# Mutating a helical minibinder against a Eubacterium phosphoesterase domain

The target is a calcineurin-like phosphoesterase domain-containing protein from Eubacterium: MMKTITFAHLSDLHILKDYGNSMFKDMVGHMEKKPCEVLEGIAGWLRDNAGKLDFVLLTGDLVHEGGADEYCYLKMLLEEYFDGTPVCPVLGNHDRVAAFHEGYENSEPGTEPVYYAREFDGLQLIVLDSSVGCDATHHSGRFDEAQFVFLEKALEKKMPRGHIVAFHHPAFDEWADERVSAFGVEGSERLGEIISGKNVLALLSGHTHENINTTFYGVPAYTAESTAFGVAINEKGMYMTPAAGFNLCTVTDRTLRVETLSYPPNDQPITEPIPLEALGQMMKNA

The starting design is an 86-residue minibinder: KEALMQRVTDKINRHNKLSRDDPDVFTPQRADMLEEFGQGLIAWLQGRIDKMTDEQFEAAAKDVVELFLLVLHRMVRIGKAEKAAQ

The two are predicted to dock like this:
Amino acid sequence: MMKTITFAHLSDLHILKDYGNSMFKDMVGHMEKKPCEVLEGIAGWLRDNAGKLDFVLLTGDLVHEGGADEYCYLKMLLEEYFDGTPVCPVLGNHDRVAAFHEGYENSEPGTEPVYYAREFDGLQLIVLDSSVGCDATHHSGRFDEAQFVFLEKALEKKMPRGHIVAFHHPAFDEWADERVSAFGVEGSERLGEIISGKNVLALLSGHTHENINTTFYGVPAYTAESTAFGVAINEKGMYMTPAAGFNLCTVTDRTLRVETLSYPPNDQPITEPIPLEALGQMMKNA
Amino acid sequence: KEALMQRVTDKINRHNKLSRDDPDVFTPQRADMLEEFGQGLIAWLQGRIDKMTDEQFEAAAKDVVELFLLVLHRMVRIGKAEKAAQ
């Protein structure tokens, strides 16, 4: 009897307690719902439509800015919204490692990158911290040597369902053009060589605030949309949007299915419900 | 704060120059749009340097640079896709 592992892939939550001094202050004033309210709505949708989740993966930019208090606030929200479901956080370029250790983990603040592995019924989730070295003017992702060693060792485990590798900055484009490298992980060639042929079902990332589905060294690679906001660029110019999304993921044996979802869903009915029996009869008479 | 402000300005101006010097990817219109956007972000940040703590300013600078890079990234993708279609 094959069990399905179901998880949600959310990203770029940009949670704050108070946006008062943020560049987001004016944008939040135009939003119908604040980022925490959108997150609550997504959690509600998942409860109503996805059944029991085995875990929730957050691929970075957990809070927009701030310190330990913001991470404590985030943890409270996640416990409320996801009601005891395991939450697997990844750090992004907006996150502060010391504040995460102190506020989210309730431990001493430190500089240790946040990377780990967890197992869910024969699936290994490997979380890496690509936020190493990010600052106000350096946005590209990096992994220190210890993380590459950790990844190599984790991939030696024989996992019946395979592995998923998650980190904030995606790895799937040529990063030689410095105009795009800010949105990728440095040293992606080494990452690609390490994961190639290692039964990695997917790379899961965020950062771009876009739904991108591609491959990297033969491995499927997905980004999730932000749960907070999007950016549109067209002939009229640039504008911020309330676009929000997430991925609903299922692993059956060694098969990963990624369902890309927008929030709120566009599901307003254009008909009254037609009972299936009545619909069958109507089709016979058409 | 002044040193960070200069780093932000230099980073934005350098990318504007790189983009204007790459007509295969950036039409003059897109290069003009990017430059006006970048200068607006620089002016916004500069106008707040004396109104923020060092920590607040660092966070604001991060936001400015990230938003600029997001727009730049999307314009580069559009331009590369257009060139590939030729």

The target site includes a polar cluster (D61, H64, N93, H94, H139), a helix carrying E178, R179, V180 and F183, and a hydrophobic strand surface (V231, I233, M238, M240). The binder meets it mainly through its third helix.

The structures and outcomes here are computed rather than measured, so every binding effect is a prediction. Each mutant is made from the running best and compared with it.

## V to F at position 65, R to E at position 74

This pair appears inconsequential for predicted binding, so the starting design stays. On the binder's third helix, F65 rests against target T137 and H139, just as valine does. E74 still touches target I233 but replaces a salt bridge to E210 with a like-charge encounter. That should be unfavorable, and the contacts do not explain why it is tolerated.

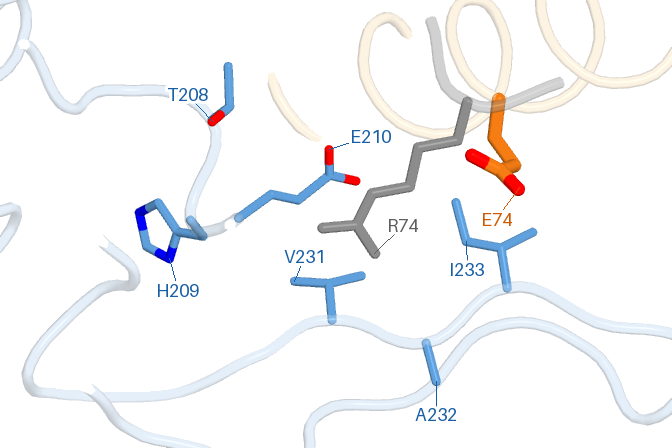
R to E at position 74 near target E210 and I233, with the old side chain gray, the new one orange and target residues blue. Each close-up shows one of several predicted models, with close polar atoms joined by dashes; the text counts only contacts that most of the models share.

## L to Q at position 41, E to Q at 66, V to S at 71, R to L at 74

The predicted outcome of these four is a less stable complex. Binder Q66 keeps the hydrogen bonds to target N93 and H94, but L74 cannot form a salt bridge with E210, and S71 touches M238 instead of I233. Position 41 makes little contact either way. A small polar serine may suit the hydrophobic strands poorly, though no mutation is isolated.

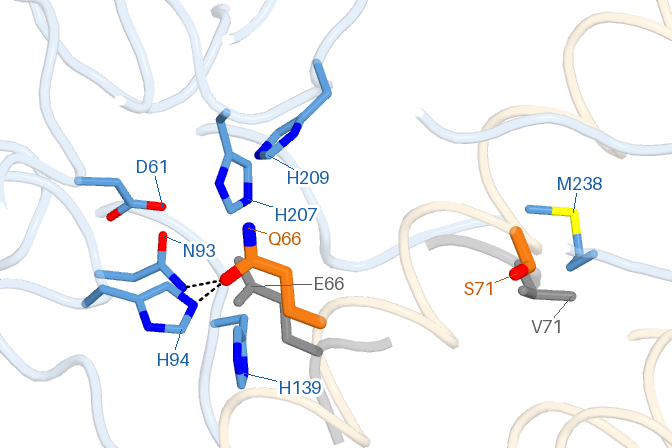
E to Q at position 66 and V to S at 71, with target N93, H94 and M238.

## D to E at position 63, V to P at 65, E to R at 66, R to N at 74

The model suggests that this set leaves affinity far lower than before. No reliable bound arrangement emerges, so the new contacts are unknown. Proline may distort the third helix just where binder D63 and E66 originally hydrogen-bond to the target's polar cluster.

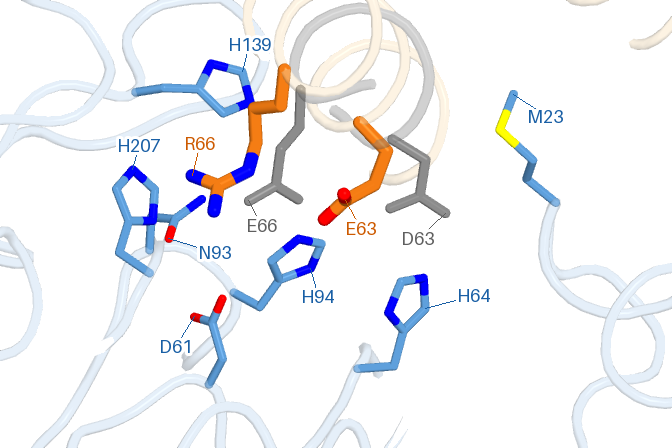
E to R at position 66 and D to E at 63, overlaid on the earlier pose near target H64, N93 and H94.

## R to E at position 14, L to E at position 72

With both applied, binding is expected to be maintained, and the running best stands. Binder position 14, in the first helix, loses its salt bridge to target E178, while position 72 lets go of R179. Neither glutamate finds a lasting partner, suggesting that the old contacts are dispensable here.

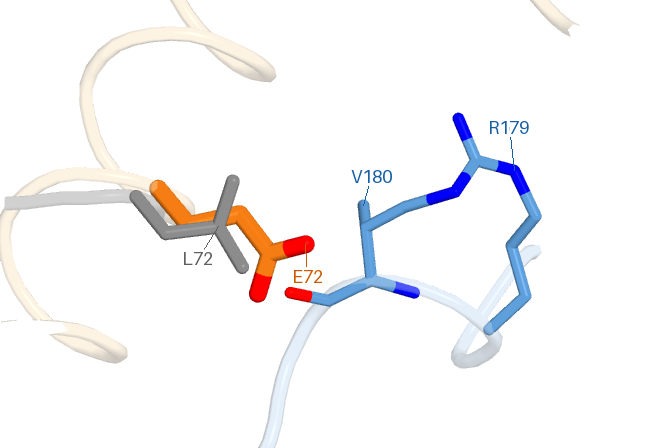
L to E at position 72, beside target R179 and V180.

## L to A at position 4, R to E at 14, L to F at 18, K to I at 62

This combination is predicted to weaken binding. Binder F18 gains contact with target R179, but A4 loses A136 and E14 loses E178. I62 lies against target H94 and D135, without lysine's hydrogen bond to the N93 backbone. Since the previous mutant tolerates E14, the other mutations are likelier causes.

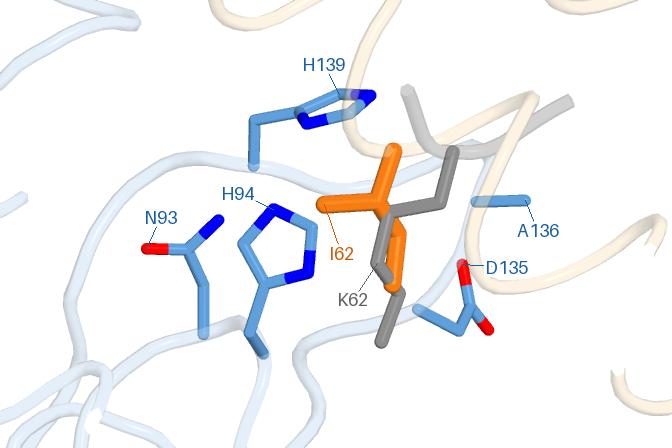
K to I at position 62, with target N93, H94 and D135.

## L to E at position 72, H to F at position 73

The computed binding verdict for this pair: improved. Binder F73 keeps histidine's contacts with target V180 and F183 and adds F172, plausibly because a nonpolar ring suits this hydrophobic patch. E72 lies against target R179, as leucine does, and binder S19 gains a hydrogen bond to that arginine. Both mutations carry forward.

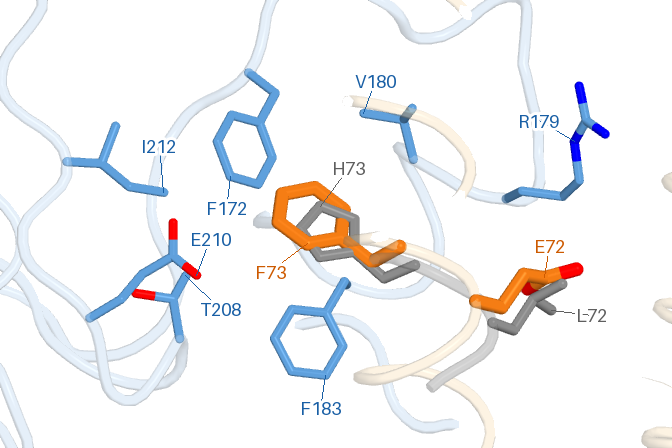
H to F at position 73 and L to E at 72, with target F172, R179, V180 and F183.

## H to W at position 15, D to T at position 63

These mutations appear detrimental to predicted binding. Binder W15 settles against target R179 and A182, and T63 preserves the hydrogen bond to H64. However, binder E66 loses its hydrogen bond to N93 and its contact with H139. Disturbing the polar cluster may outweigh the added packing.

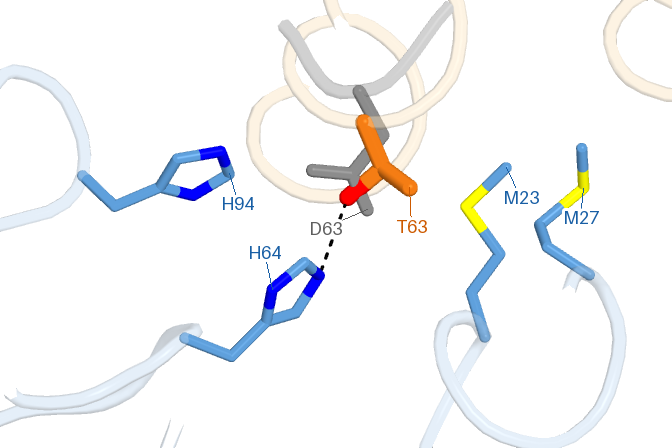
D to T at position 63, near target M27 and H64.

## V to F at position 71, K to Y at position 80

The modeled outcome of this pair is a more stable complex. Where valine touches target I233 and M238, binder F71 also reaches V231 and Y239, apparently covering the hydrophobic strands more fully. Further along the helix, Y80 trades salt bridges to target E174 and D177 for a hydrogen bond and packing with D177. Both join the running best.

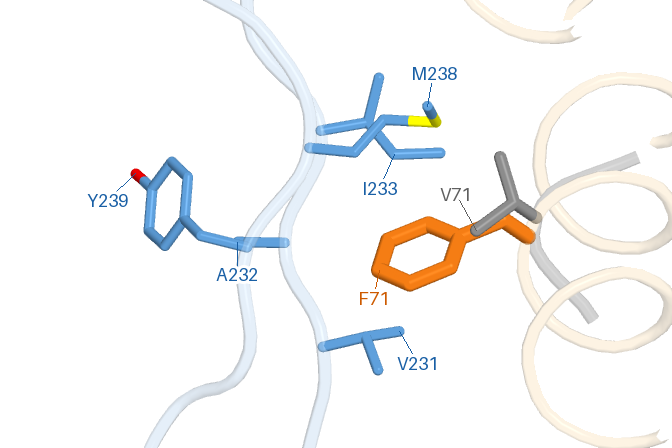
V to F at position 71, with target V231, I233, M238 and Y239.

## S to N at position 19, M to Y at 52, V to F at 65, L to M at 70

The model suggests that these four leave affinity higher than before, and all are kept. Binder M70 retains target F183 and V231 while exchanging T208 for H209, and F65 firms up a marginal contact with T137. N19 preserves the hydrogen bond to R179, and loop residue Y52 only grazes the target. A closer fit at 65 and 70 is plausible, but the credit belongs to the group.

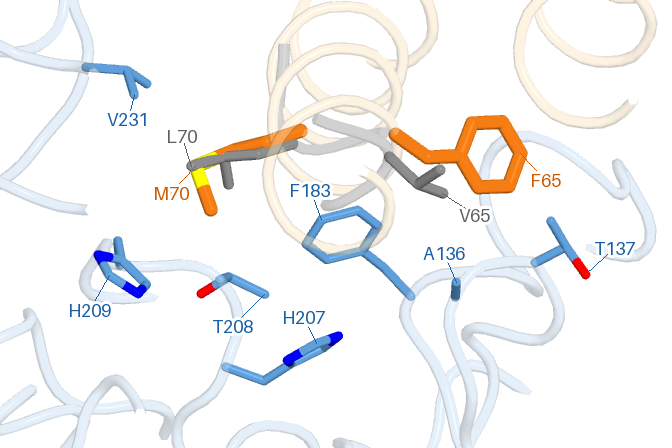
L to M at position 70 and V to F at 65, with target T137, F183, H209 and V231.

## K to R at position 11, L to Q at 18, L to F at 67, F to M at 73

With these applied, binding is expected to be reduced. Binder M73 holds target V180 and F183 but gives up the ring's contacts with F172, T208 and I212. Q18 loses E178, and F67 only brushes M240. R11 gains a hydrogen bond to the target's T137 backbone, which seems insufficient to offset the lost packing.

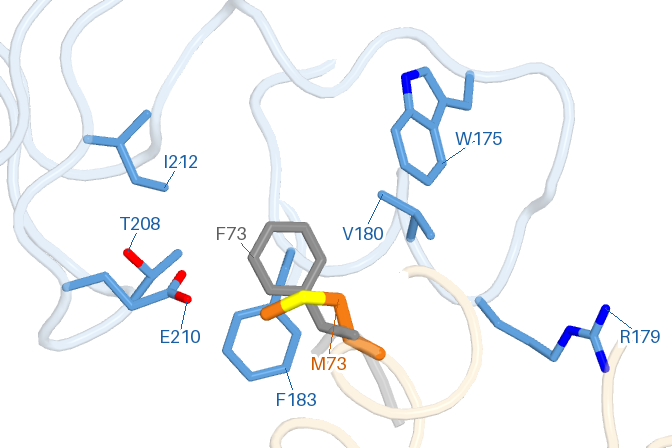
F to M at position 73, with target V180, F183, T208 and I212.

## K to V at position 11, F to T at position 71

This pair weakens predicted binding. Of the four target residues under binder F71, threonine keeps only I233, and the short V11 hardly reaches T137. Both side chains probably cover too little surface.

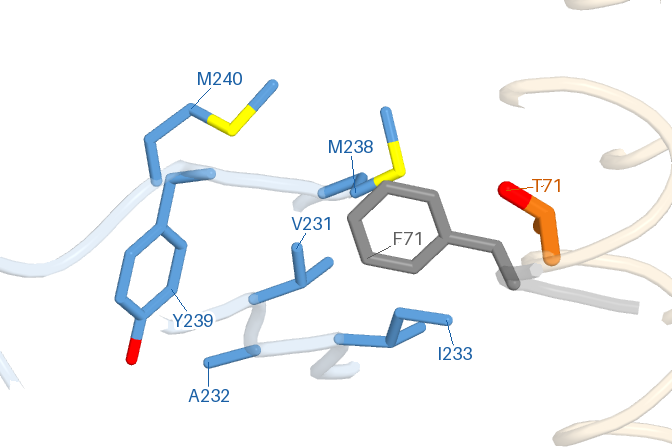
F to T at position 71, with target V231, I233, M238 and Y239.

## L to I at position 18, N to D at 19, D to L at 22, F to L at 71

The computed binding verdict for this set: much worse. Binder I18 shifts from target E178 to R179, but that arginine loses its hydrogen bond from position 19 and its salt bridge from loop position 22. L71, although hydrophobic, reaches only I233. Damage to two patches at once may explain the size of the drop.

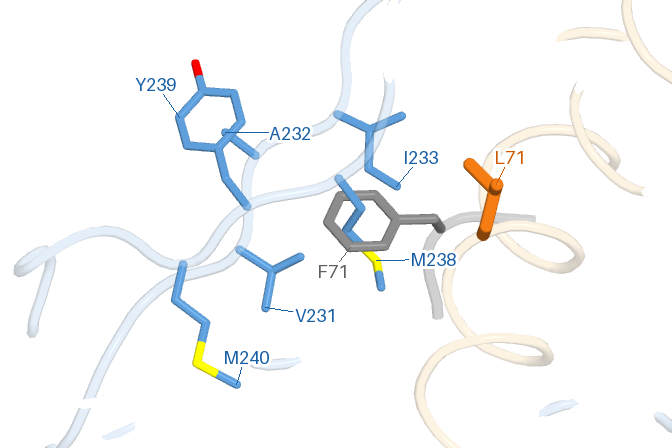
F to L at position 71, with target V231, I233, M238 and Y239.

## M to A at position 33, E to L at position 58

These two appear detrimental to modeled binding. In the binder's second helix, M33 rests on target G237, whereas alanine merely skims M238. Position 58 scarcely meets A136 in either form. Glycine leaves room for a long side chain, so the lost reach may matter.

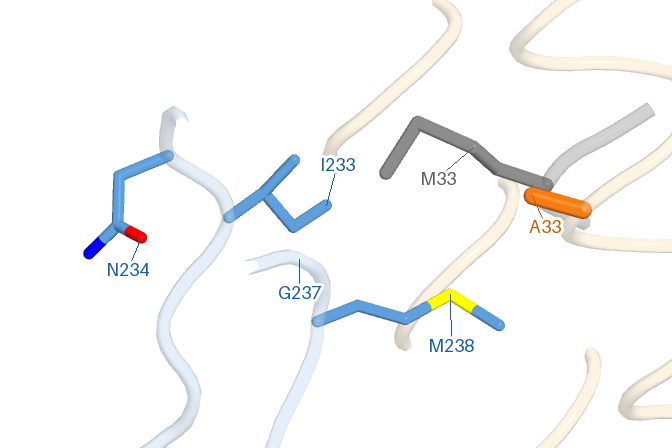
M to A at position 33, near target G237 and M238.

## K to H at position 11, N to Y at position 19

The predicted outcome of this pair is a far less stable complex. Binder H11 loses target T137, while Y19 lies against R179 and hydrogen-bonds to its backbone. Binder R14 and M33 also lose their partners, E178 and G237. The bulky tyrosine may shift the binder, though its effect cannot be separated from histidine's.

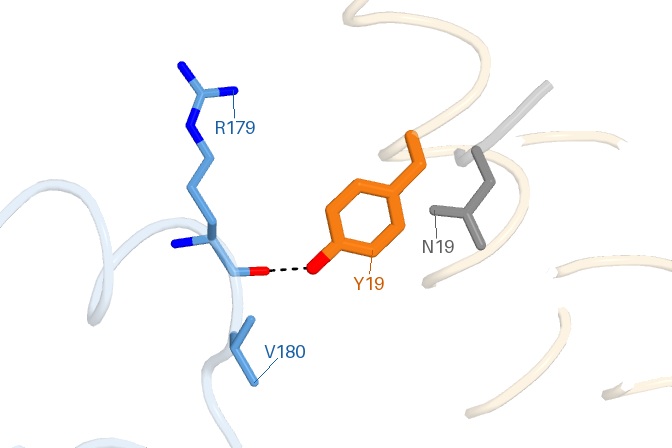
N to Y at position 19, beside target R179 and V180.

## V to P at position 8, M to F at position 33

The model suggests that these mutations leave affinity far lower than before. Contacts explain little: binder F33 still meets target G237, and position 8 loses only a glancing touch with T137. Proline, which lacks a backbone amide hydrogen, may disrupt the first helix.

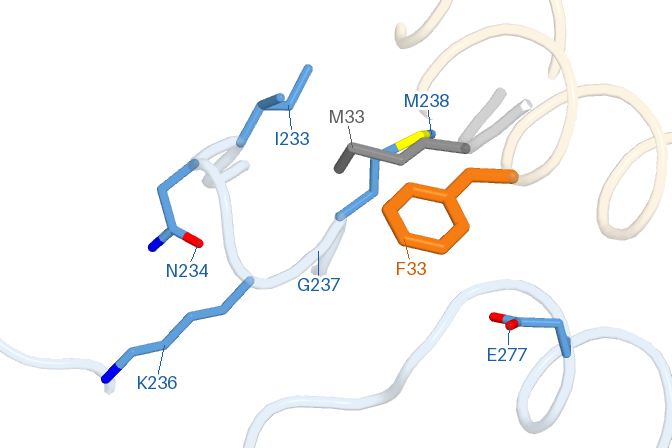
M to F at position 33, near target G237 and M238.

## F to A at position 71, E to D at position 72

With both applied, binding is expected to be reduced. Binder D72 stays against target R179, but A71 hardly reaches I233 and M238 and loses V231 and Y239 altogether. Removing the ring is the likelier cause.

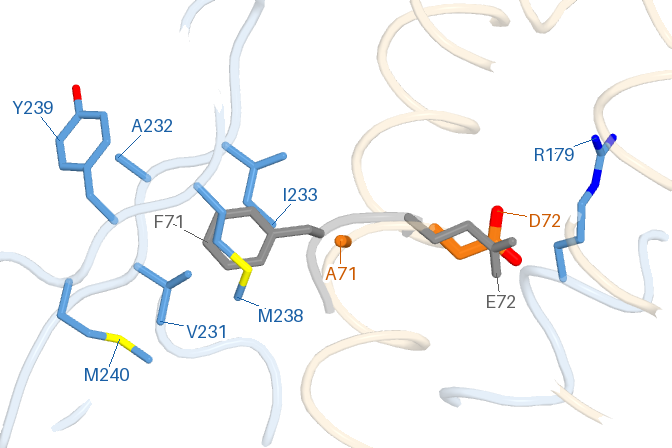
F to A at position 71 and E to D at 72, with target R179, I233 and M238.

## The final design

The best design overall carries N19, Y52, F65, M70, F71, E72, F73 and Y80, and is predicted to bind far better than the start, with a confidently modeled interface.

Its sequence is: KEALMQRVTDKINRHNKLNRDDPDVFTPQRADMLEEFGQGLIAWLQGRIDKYTDEQFEAAAKDVFELFLMFEFRMVRIGYAEKAAQ

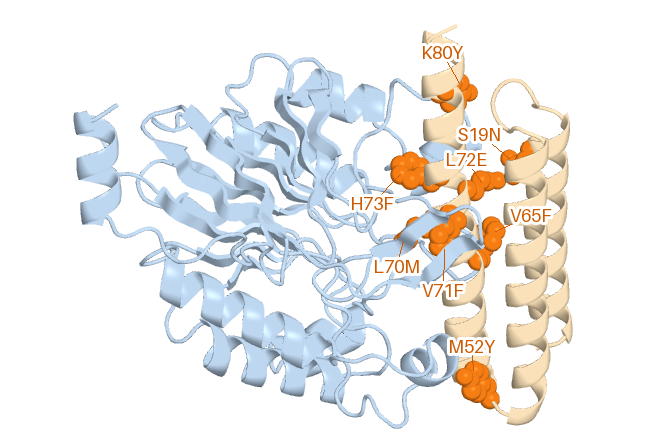
The final complex, with the target pale blue, the binder pale orange and side chains that differ from the start as orange spheres.

## What this target wants

The predictions favor a third helix with a broad hydrophobic face. Binder F71 spans the target's strands, F73 meets the patch around F172 and F183, and L67, L69 and M70 add nonpolar contacts. Every mutant that shrinks either ring fares worse, although each also carries other mutations.

They also favor keeping polar partners around that face: binder K62, D63 and E66 for the target's polar cluster, N19 and D22 for R179, and Y80 for D177. Binder R74 and R77 pair with target E210, though one mutant tolerates losing the R74 bridge. At the edges, long side chains such as binder K11 and M33 seem useful.

The predictions argue against prolines inside the helices, smaller side chains at binder positions 71 and 73, and stripping hydrogen bonds from target N93 or R179.